# Mutating a minibinder against antibiotic biosynthesis monooxygenase

The target was a bacterial antibiotic biosynthesis monooxygenase.

Target sequence: MNVYHIWCELKEGARDSEFADAVHAYLGGLKAEGAITGYRLTRRKLGLGHPSLPEWHITIDFEDMAQMDRAFAQVSTRADPVEGLHHAVNSRVGHVFFALYRDFPDPGRVYGEERF

Starting binder: SLRREAREAADKLAGELLPFYQEDEVEWLRRRVLVKIEEDPETQLRLILELRAAAQELSRVRADGSSSPEERREAIRVVKEAASALFQAAASFI

Predicted structure:
């Protein structure tokens, strides 16, 4: 599994429940049509987390890089209804950064290979 | 043009990363970088050239039988930092 991570803070004045609704509408829709394999929205609990980590954490699951490429291409077209749902999420996000992770070992990994 | 220079550099970068990354990862990154070149060719070219220099140095260090473990670790660290910078610049809120 490939996992796209989004760490973000909300813009000043953005409401937590509205952001959550927007995320579930957007990513839930992408999951329902098979554009992504899964997603999860989490929020820091008890204030427990490294200070450099934003309060909100989204994970998006892709079976392979081809699925990920198609999903990025779909969002890039800016076609409705995807564009409207994407904007509802993105417009509420302030500080954000991304990471790409994979299940390890990944398929086809050769023992002792010096690849990242 | 700056965009053409950046595209040429991105294609060369892809070949230089293949010893260190899987083919599908390299191809995905190349496609993402090509998209971002149209938006900000100056930033993309700079990050591409930094990663190319890092990748070329790591290749040299791996081929050099006299390289130290410390030299190898540093070359790897520099590649990972430059790759992360390029990925962050090419990434988007999906």
């Amino acid at each position: 599994m490939n996992v796209y991570h989004i760490w973000c803070e909300l813009k000043e004045g953005a409401r937590d429940s509205e952001f959550a609704d927007a995320v579930h509408a957007y990513l839930g829709g992408l999951k329902a049509e098979g554009a992504i394999t899964g997603y999860r929205l989490t929020r820091r609990k008890l204030g427990l987390g490294h200070p450099s980590l934003p309060e909100w954490h989204i994970t998006i699951d892709f079976e392979d890089m081809a699925q990920m490429d198609r999903a990025f291409a779909q969002v890039s077209t800016r076609a409705d209804p995807v564009e409207g749902l994407h904007h509802a999420v993105n417009s509420r996000v302030g500080h954000v950064f991304f990471a790409l992770y994979r299940d390890f070992p990944d398929p086809g990994r050769v023992y002792g290979e010096e690849r990242f | 043009s700056l965009r053409r220079e950046a595209r040429e550099a991105a294609d060369k970068l892809a070949g230089e990363l293949l010893p260190f990354y899987q083919e599908d990862e390299v191809e995905w990154l190349r496609r993402r970088v090509l998209v971002k070149i149209e938006e900000d060719p100056e930033t993309q070219l700079r990050l591409i050239l930094e990663l190319r220099a890092a990748a070329q140095e790591l290749s040299r260090v791996r081929a050099d039988g006299s390289s130290s473990p410390e030299e190898r670790r540093e070359a790897i660290r520099v590649v990972k930092e430059a790759a992360s910078a390029l990925f962050q610049a090419a990434a988007s809120f999906i």

All structures and binding effects here were computed, and confirming them would take experiments.

## S92->V and F93->V

S92->V with F93->V was worth a look, because it left predicted binding about level. In the binder's tail, V92 traded a backbone hydrogen bond to target Y4 for contact with target F72. The smaller V93 kept target H86 and F98 but lost I6 and V89. Gains may have balanced losses, and the starting design remained the incumbent, the best so far.

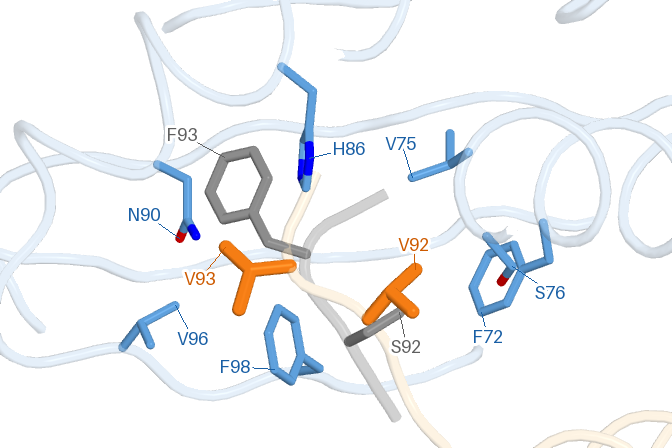
S92->V and F93->V near target F72, H86 and F98, with old side chains gray, new ones orange and target residues blue. Dashes in these pictures mark polar contacts in a single prediction; the text follows the consensus of the predictions, so the two can differ.

## Y21->W and I94->R

For Y21->W with I94->R, predicted affinity was flagged as down. Binder loop residue Y21 had rested against target F116, and I94 against target Y4, F62, A71 and F72. The variant could not be placed reliably, so a charge disrupting that hydrophobic patch was only a possible explanation.

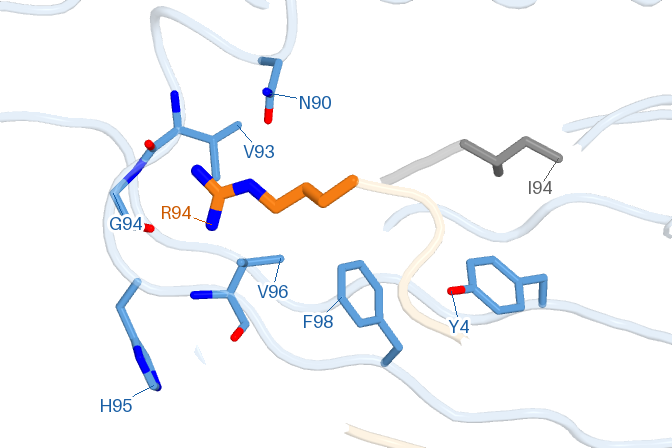
I94->R, overlaid on the earlier design's pose, near target Y4, N90 and F98.

## F20->Y and R62->K

The F20->Y, R62->K variant showed essentially unchanged modelled binding. Binder loop residue Y20 preserved the packing and backbone hydrogen bond with target F116. In helix 3, K62 kept the salt bridge to target E114 but lost the hydrogen bond to its backbone. Conserving ring and charge apparently sufficed.

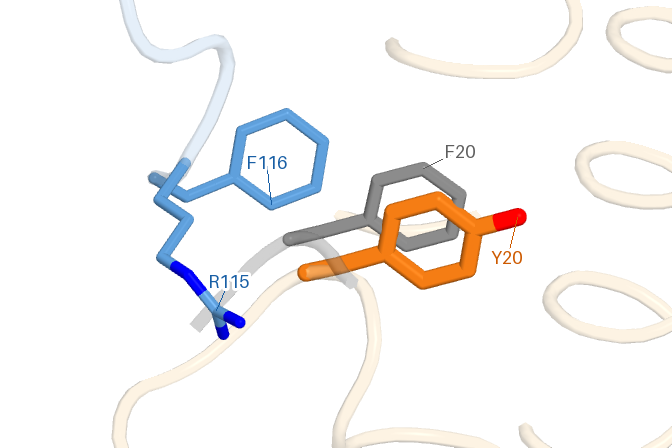
F20->Y beside target R115 and F116.

## S1->G and F93->L

S1->G with F93->L merited attention for hardly moving predicted binding. The binder's first residue had no stable target contact either way. L93 left target I6, V89 and F98 for Y4, F72 and V75, suggesting that the tail could exchange one hydrophobic surface for another.

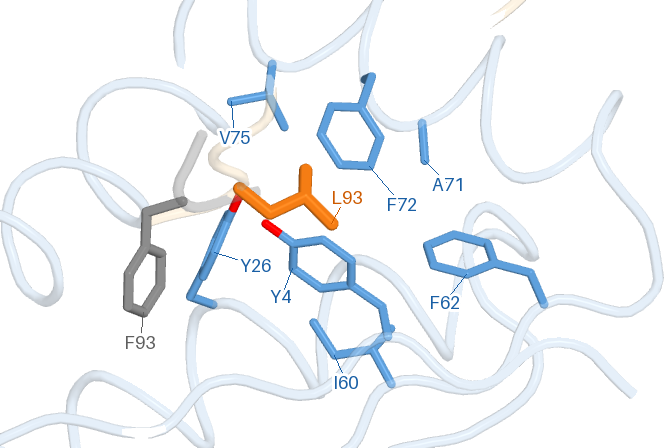
F93->L among target Y4, Y26, F72 and V75.

## W28->V and R32->V

With W28->V and R32->V, computed affinity read flat. In binder helix 2, W28 had covered target M65, M68, D69 and F72, whereas valine reached only M65. V32 still met target F72. The contacts did not explain why removing the large ring cost so little.

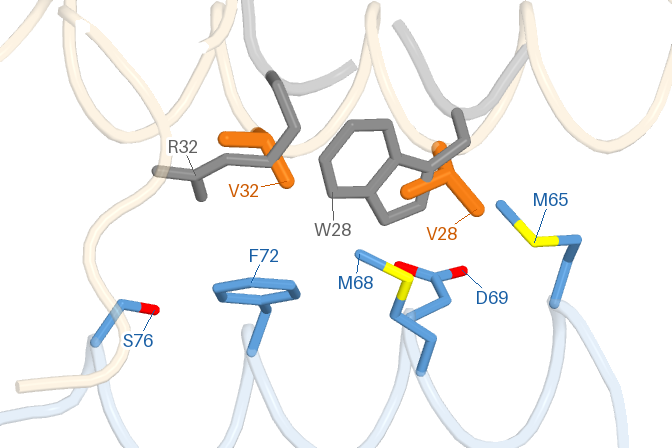
W28->V and R32->V facing target M65, D69 and F72.

## D24->S and F93->L

The D24->S, F93->L variant showed much the same predicted binding as the incumbent. S24, in binder helix 2, still touched target M65, a contact needing no charge. L93 again settled against target Y4, F72 and V75, perhaps replacing the packing it gave up.

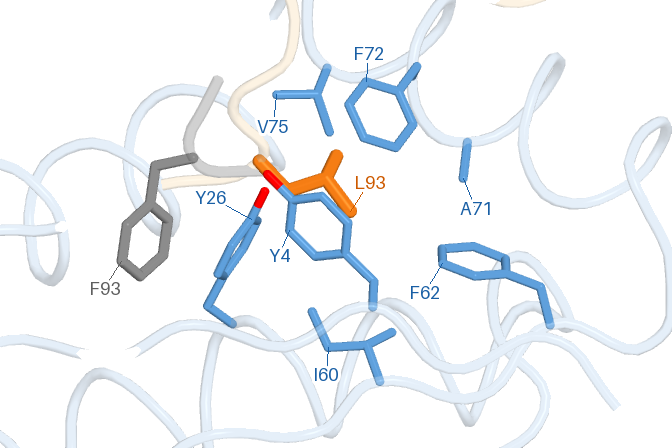
F93->L near target Y4, Y26, F72 and V75.

## A83->N and A85->D

A83->N with A85->D deserved a look, because it improved predicted binding, and both mutations entered the incumbent. Neither position in binder helix 4 steadily touched the target, before or after. Binder F93 gained target I58 while binder V79 lost target F116, but these shifts left the benefit unexplained.

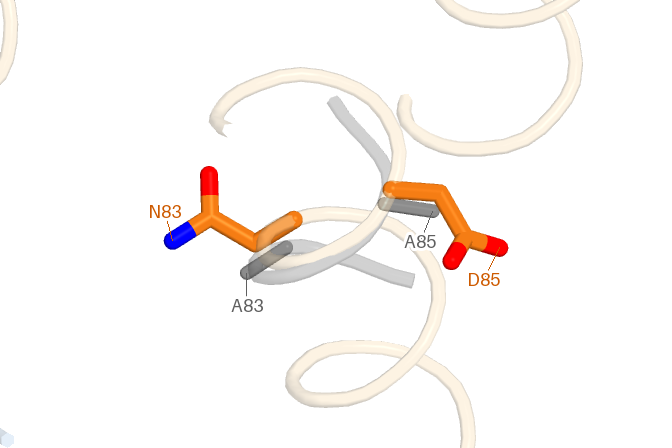
A83->N and A85->D, with no target residue close enough to draw.

## Q88->F and I94->Y

For Q88->F with I94->Y, predicted affinity went down. In binder helix 4, F88 lay against target F97 and F98, but its ring could not reproduce glutamine's hydrogen bond to the F98 backbone. Y94 left the patch around target F62 and F72 for N90, V96 and F98. Either loss could have mattered.

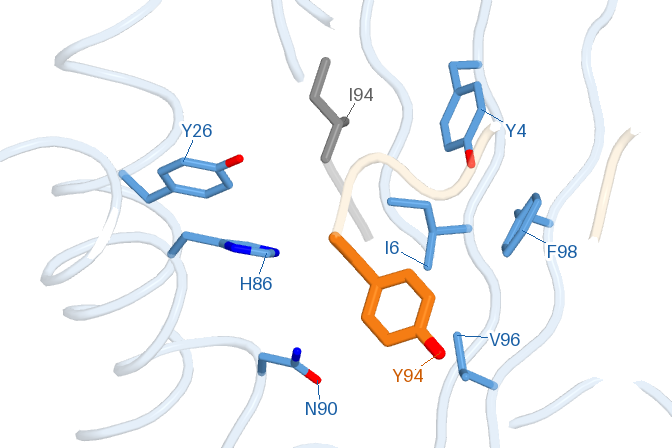
I94->Y near target H86, N90, V96 and F98.

## E25->R and R32->M

The E25->R, R32->M variant showed reduced modelled binding. In binder helix 2, E25 had formed a salt bridge with target R102, while arginine merely grazed target M65. M32 retained target F72. Placing a positive charge near R102 plausibly hurt, although the tail's contacts also shifted.

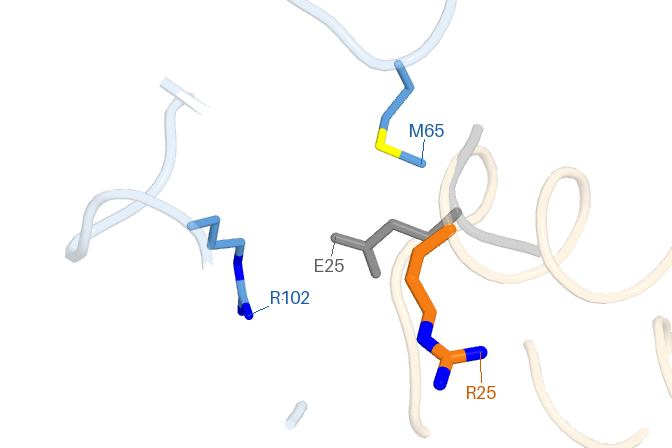
E25->R near target M65 and R102.

## D24->E and E25->S

D24->E with E25->S was worth examining, because it strengthened predicted binding, and this variant became the incumbent. E24 maintained contact with target M65. S25 gave up the bridge to target R102 but also removed a negative charge near target D106. A neutral side chain may have suited these mixed charges, though neither mutation was tested alone. Binder W28 also gained target L100.

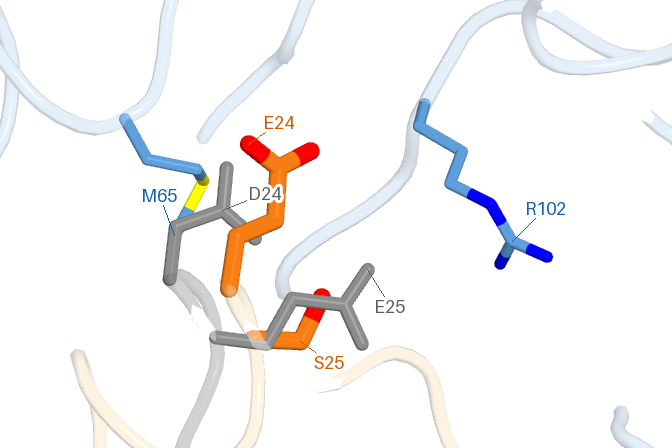
D24->E and E25->S near target M65 and R102.

## R32->A and F93->L

With R32->A and F93->L, computed affinity was flagged as sharply down. A32 lost a salt bridge to target D69 and contact with F72. The incumbent's F93 by now occupied a pocket formed by target Y4, Y26, L27, L30, I60, F62, A71, F72 and V75, and leucine filled only part of it. That could explain why a previously tolerated mutation accompanied a large drop, but so could the missing arginine.

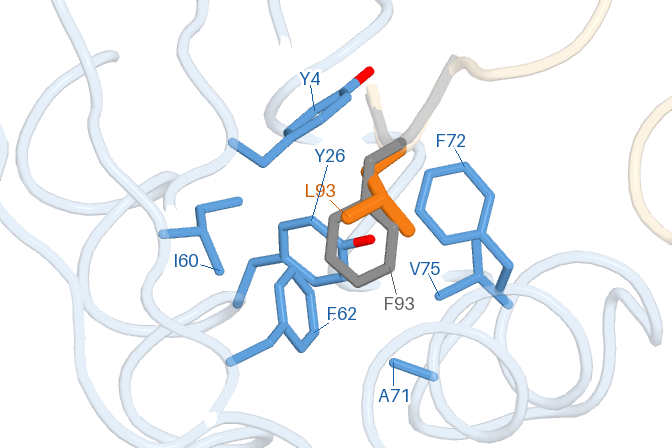
F93->L among target Y26, I60, F62 and F72.

## Y21->F and F87->Y

The Y21->F, F87->Y variant showed greatly reduced predicted binding. F21 still met target F116. In binder helix 4, however, Y87 lost phenylalanine's hold on target Y4, F98, A99 and L100. This made it the likelier cause, perhaps because the largely nonpolar strand surface could not accommodate a hydroxyl.

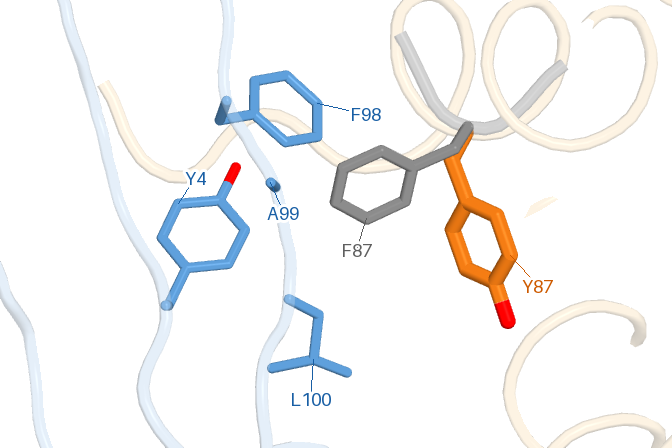
F87->Y beside target Y4, F98, A99 and L100.

## Q88->V and F93->Y

Q88->V with F93->Y merited a look, because it severely impaired modelled binding. V88 lost target F97 and F98, including the hydrogen bond, and Y93 only brushed target Y4, V75 and F98. Burying an unpaired hydroxyl is costly, which may have kept tyrosine out of the pocket.

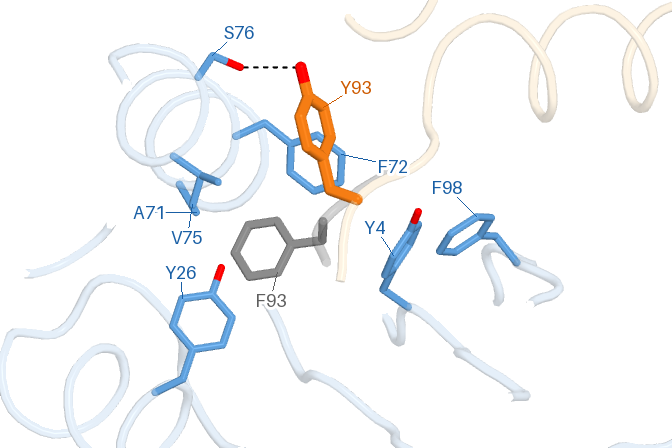
F93->Y near target Y4, V75 and F98.

## Q22->L and W28->F

For Q22->L with W28->F, predicted affinity read lower. Binder loop residue L22 exchanged a hydrogen bond to target D106 for contact with R115. F28 kept target M65, M68 and D69 but lost F72 and L100, probably because its ring was smaller.

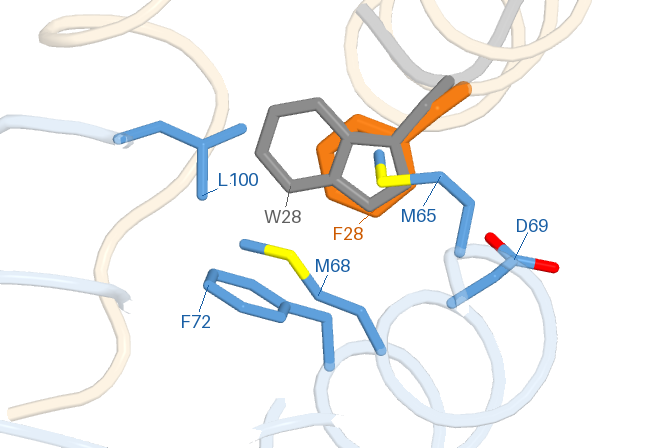
W28->F facing target M65, F72 and L100.

## S92->M and F93->L

The S92->M, F93->L variant showed weaker computed binding. M92 took over target F72 and V75, while L93 moved to target V93 and F98. The rearranged tail apparently could not make up for losing phenylalanine from the pocket.

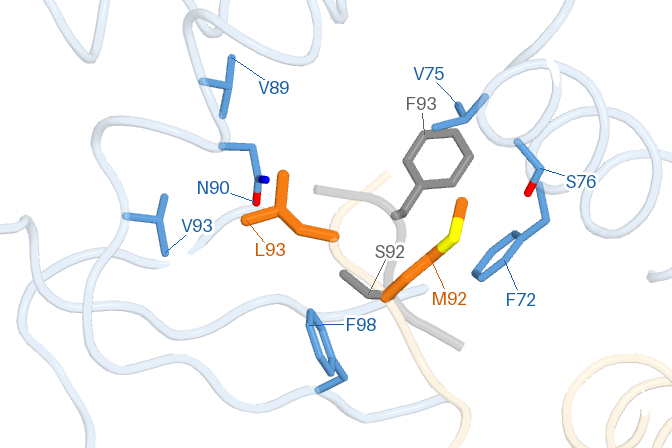
S92->M and F93->L near target F72, V75, V93 and F98.

## W28->Y and I76->M

W28->Y with I76->M deserved attention, because it greatly weakened predicted binding. M76, in binder helix 4, retained target F116. Like phenylalanine, Y28 missed target F72 and L100, and binder F87 again lost target A99. Tryptophan's reach may have mattered in this incumbent, though the methionine could also have contributed.

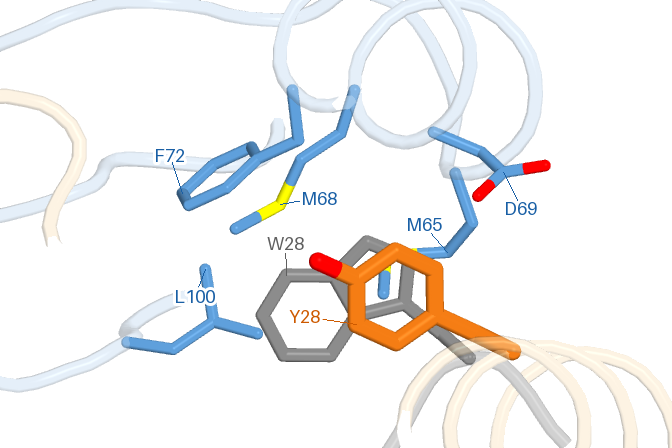
W28->Y facing target M65, F72 and L100.

## E27->Q and L51->V

With E27->Q and L51->V, predicted affinity was flagged as up, and both mutations were kept. One removed a charge from binder helix 2, and the other shortened a side chain in helix 3. Neither position made a lasting target contact before or after, so the interface offered no explanation.

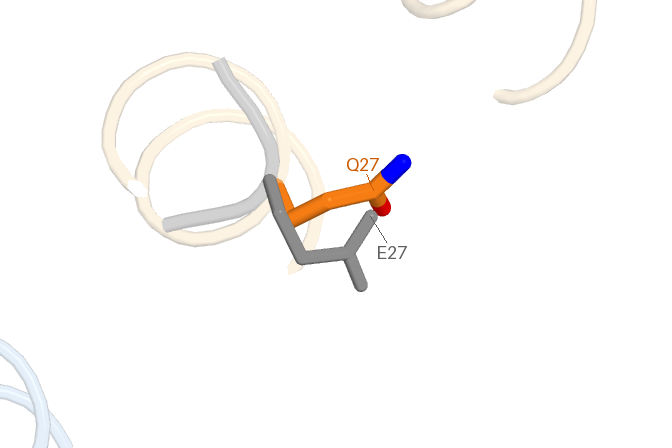
E27->Q, with no target residue close enough to draw.

## The resulting design

The best design carried D24->E, E25->S, E27->Q, L51->V, A83->N and A85->D. Its predicted binding was far better than the starting binder's, and its interface was modelled with confidence.

Final binder: SLRREAREAADKLAGELLPFYQEESVQWLRRRVLVKIEEDPETQLRLILEVRAAAQELSRVRADGSSSPEERREAIRVVKEANSDLFQAAASFI

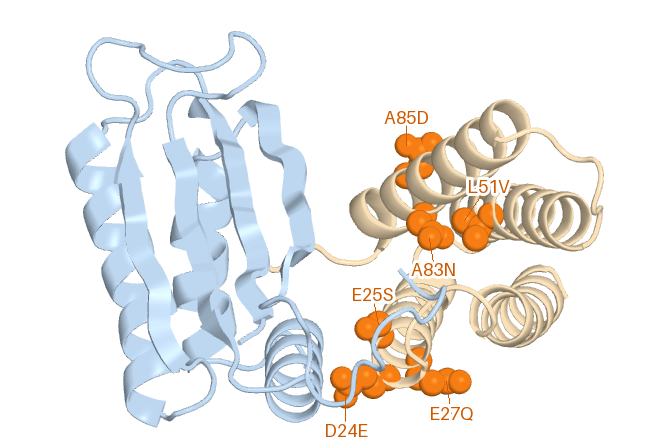
The whole complex, with the target pale blue, the binder pale orange and the mutated side chains as orange spheres.

## What the predictions favored

The predictions favored preserving the binder's aromatic anchors: F93 in the pocket around target Y26, I60 and F72, F87 against target Y4 and F98 through L100, and W28 across the helix bearing target M65 and F72. Variants with tyrosine at any of these positions fared much worse. Smaller residues at 28 and 93 were tolerated early but accompanied losses later. Mutations always came in pairs, so individual roles remained inferences.

Around those anchors, the favored binder kept Q88 hydrogen-bonded to the backbone of target F98, R31 and R32 paired with target D69, and hydrophobic I94 against target I6 and V89. Binder F20, Y21 and I76 surrounded target F116. Replacing Q88, or putting arginine or tyrosine at 94, accompanied weaker predicted binding.

Near target R102 and D106, the models preferred a small neutral serine at binder position 25, alongside E24, and disfavored the variant with arginine there. The other predicted gains came from positions without steady target contacts, with the anchors left intact.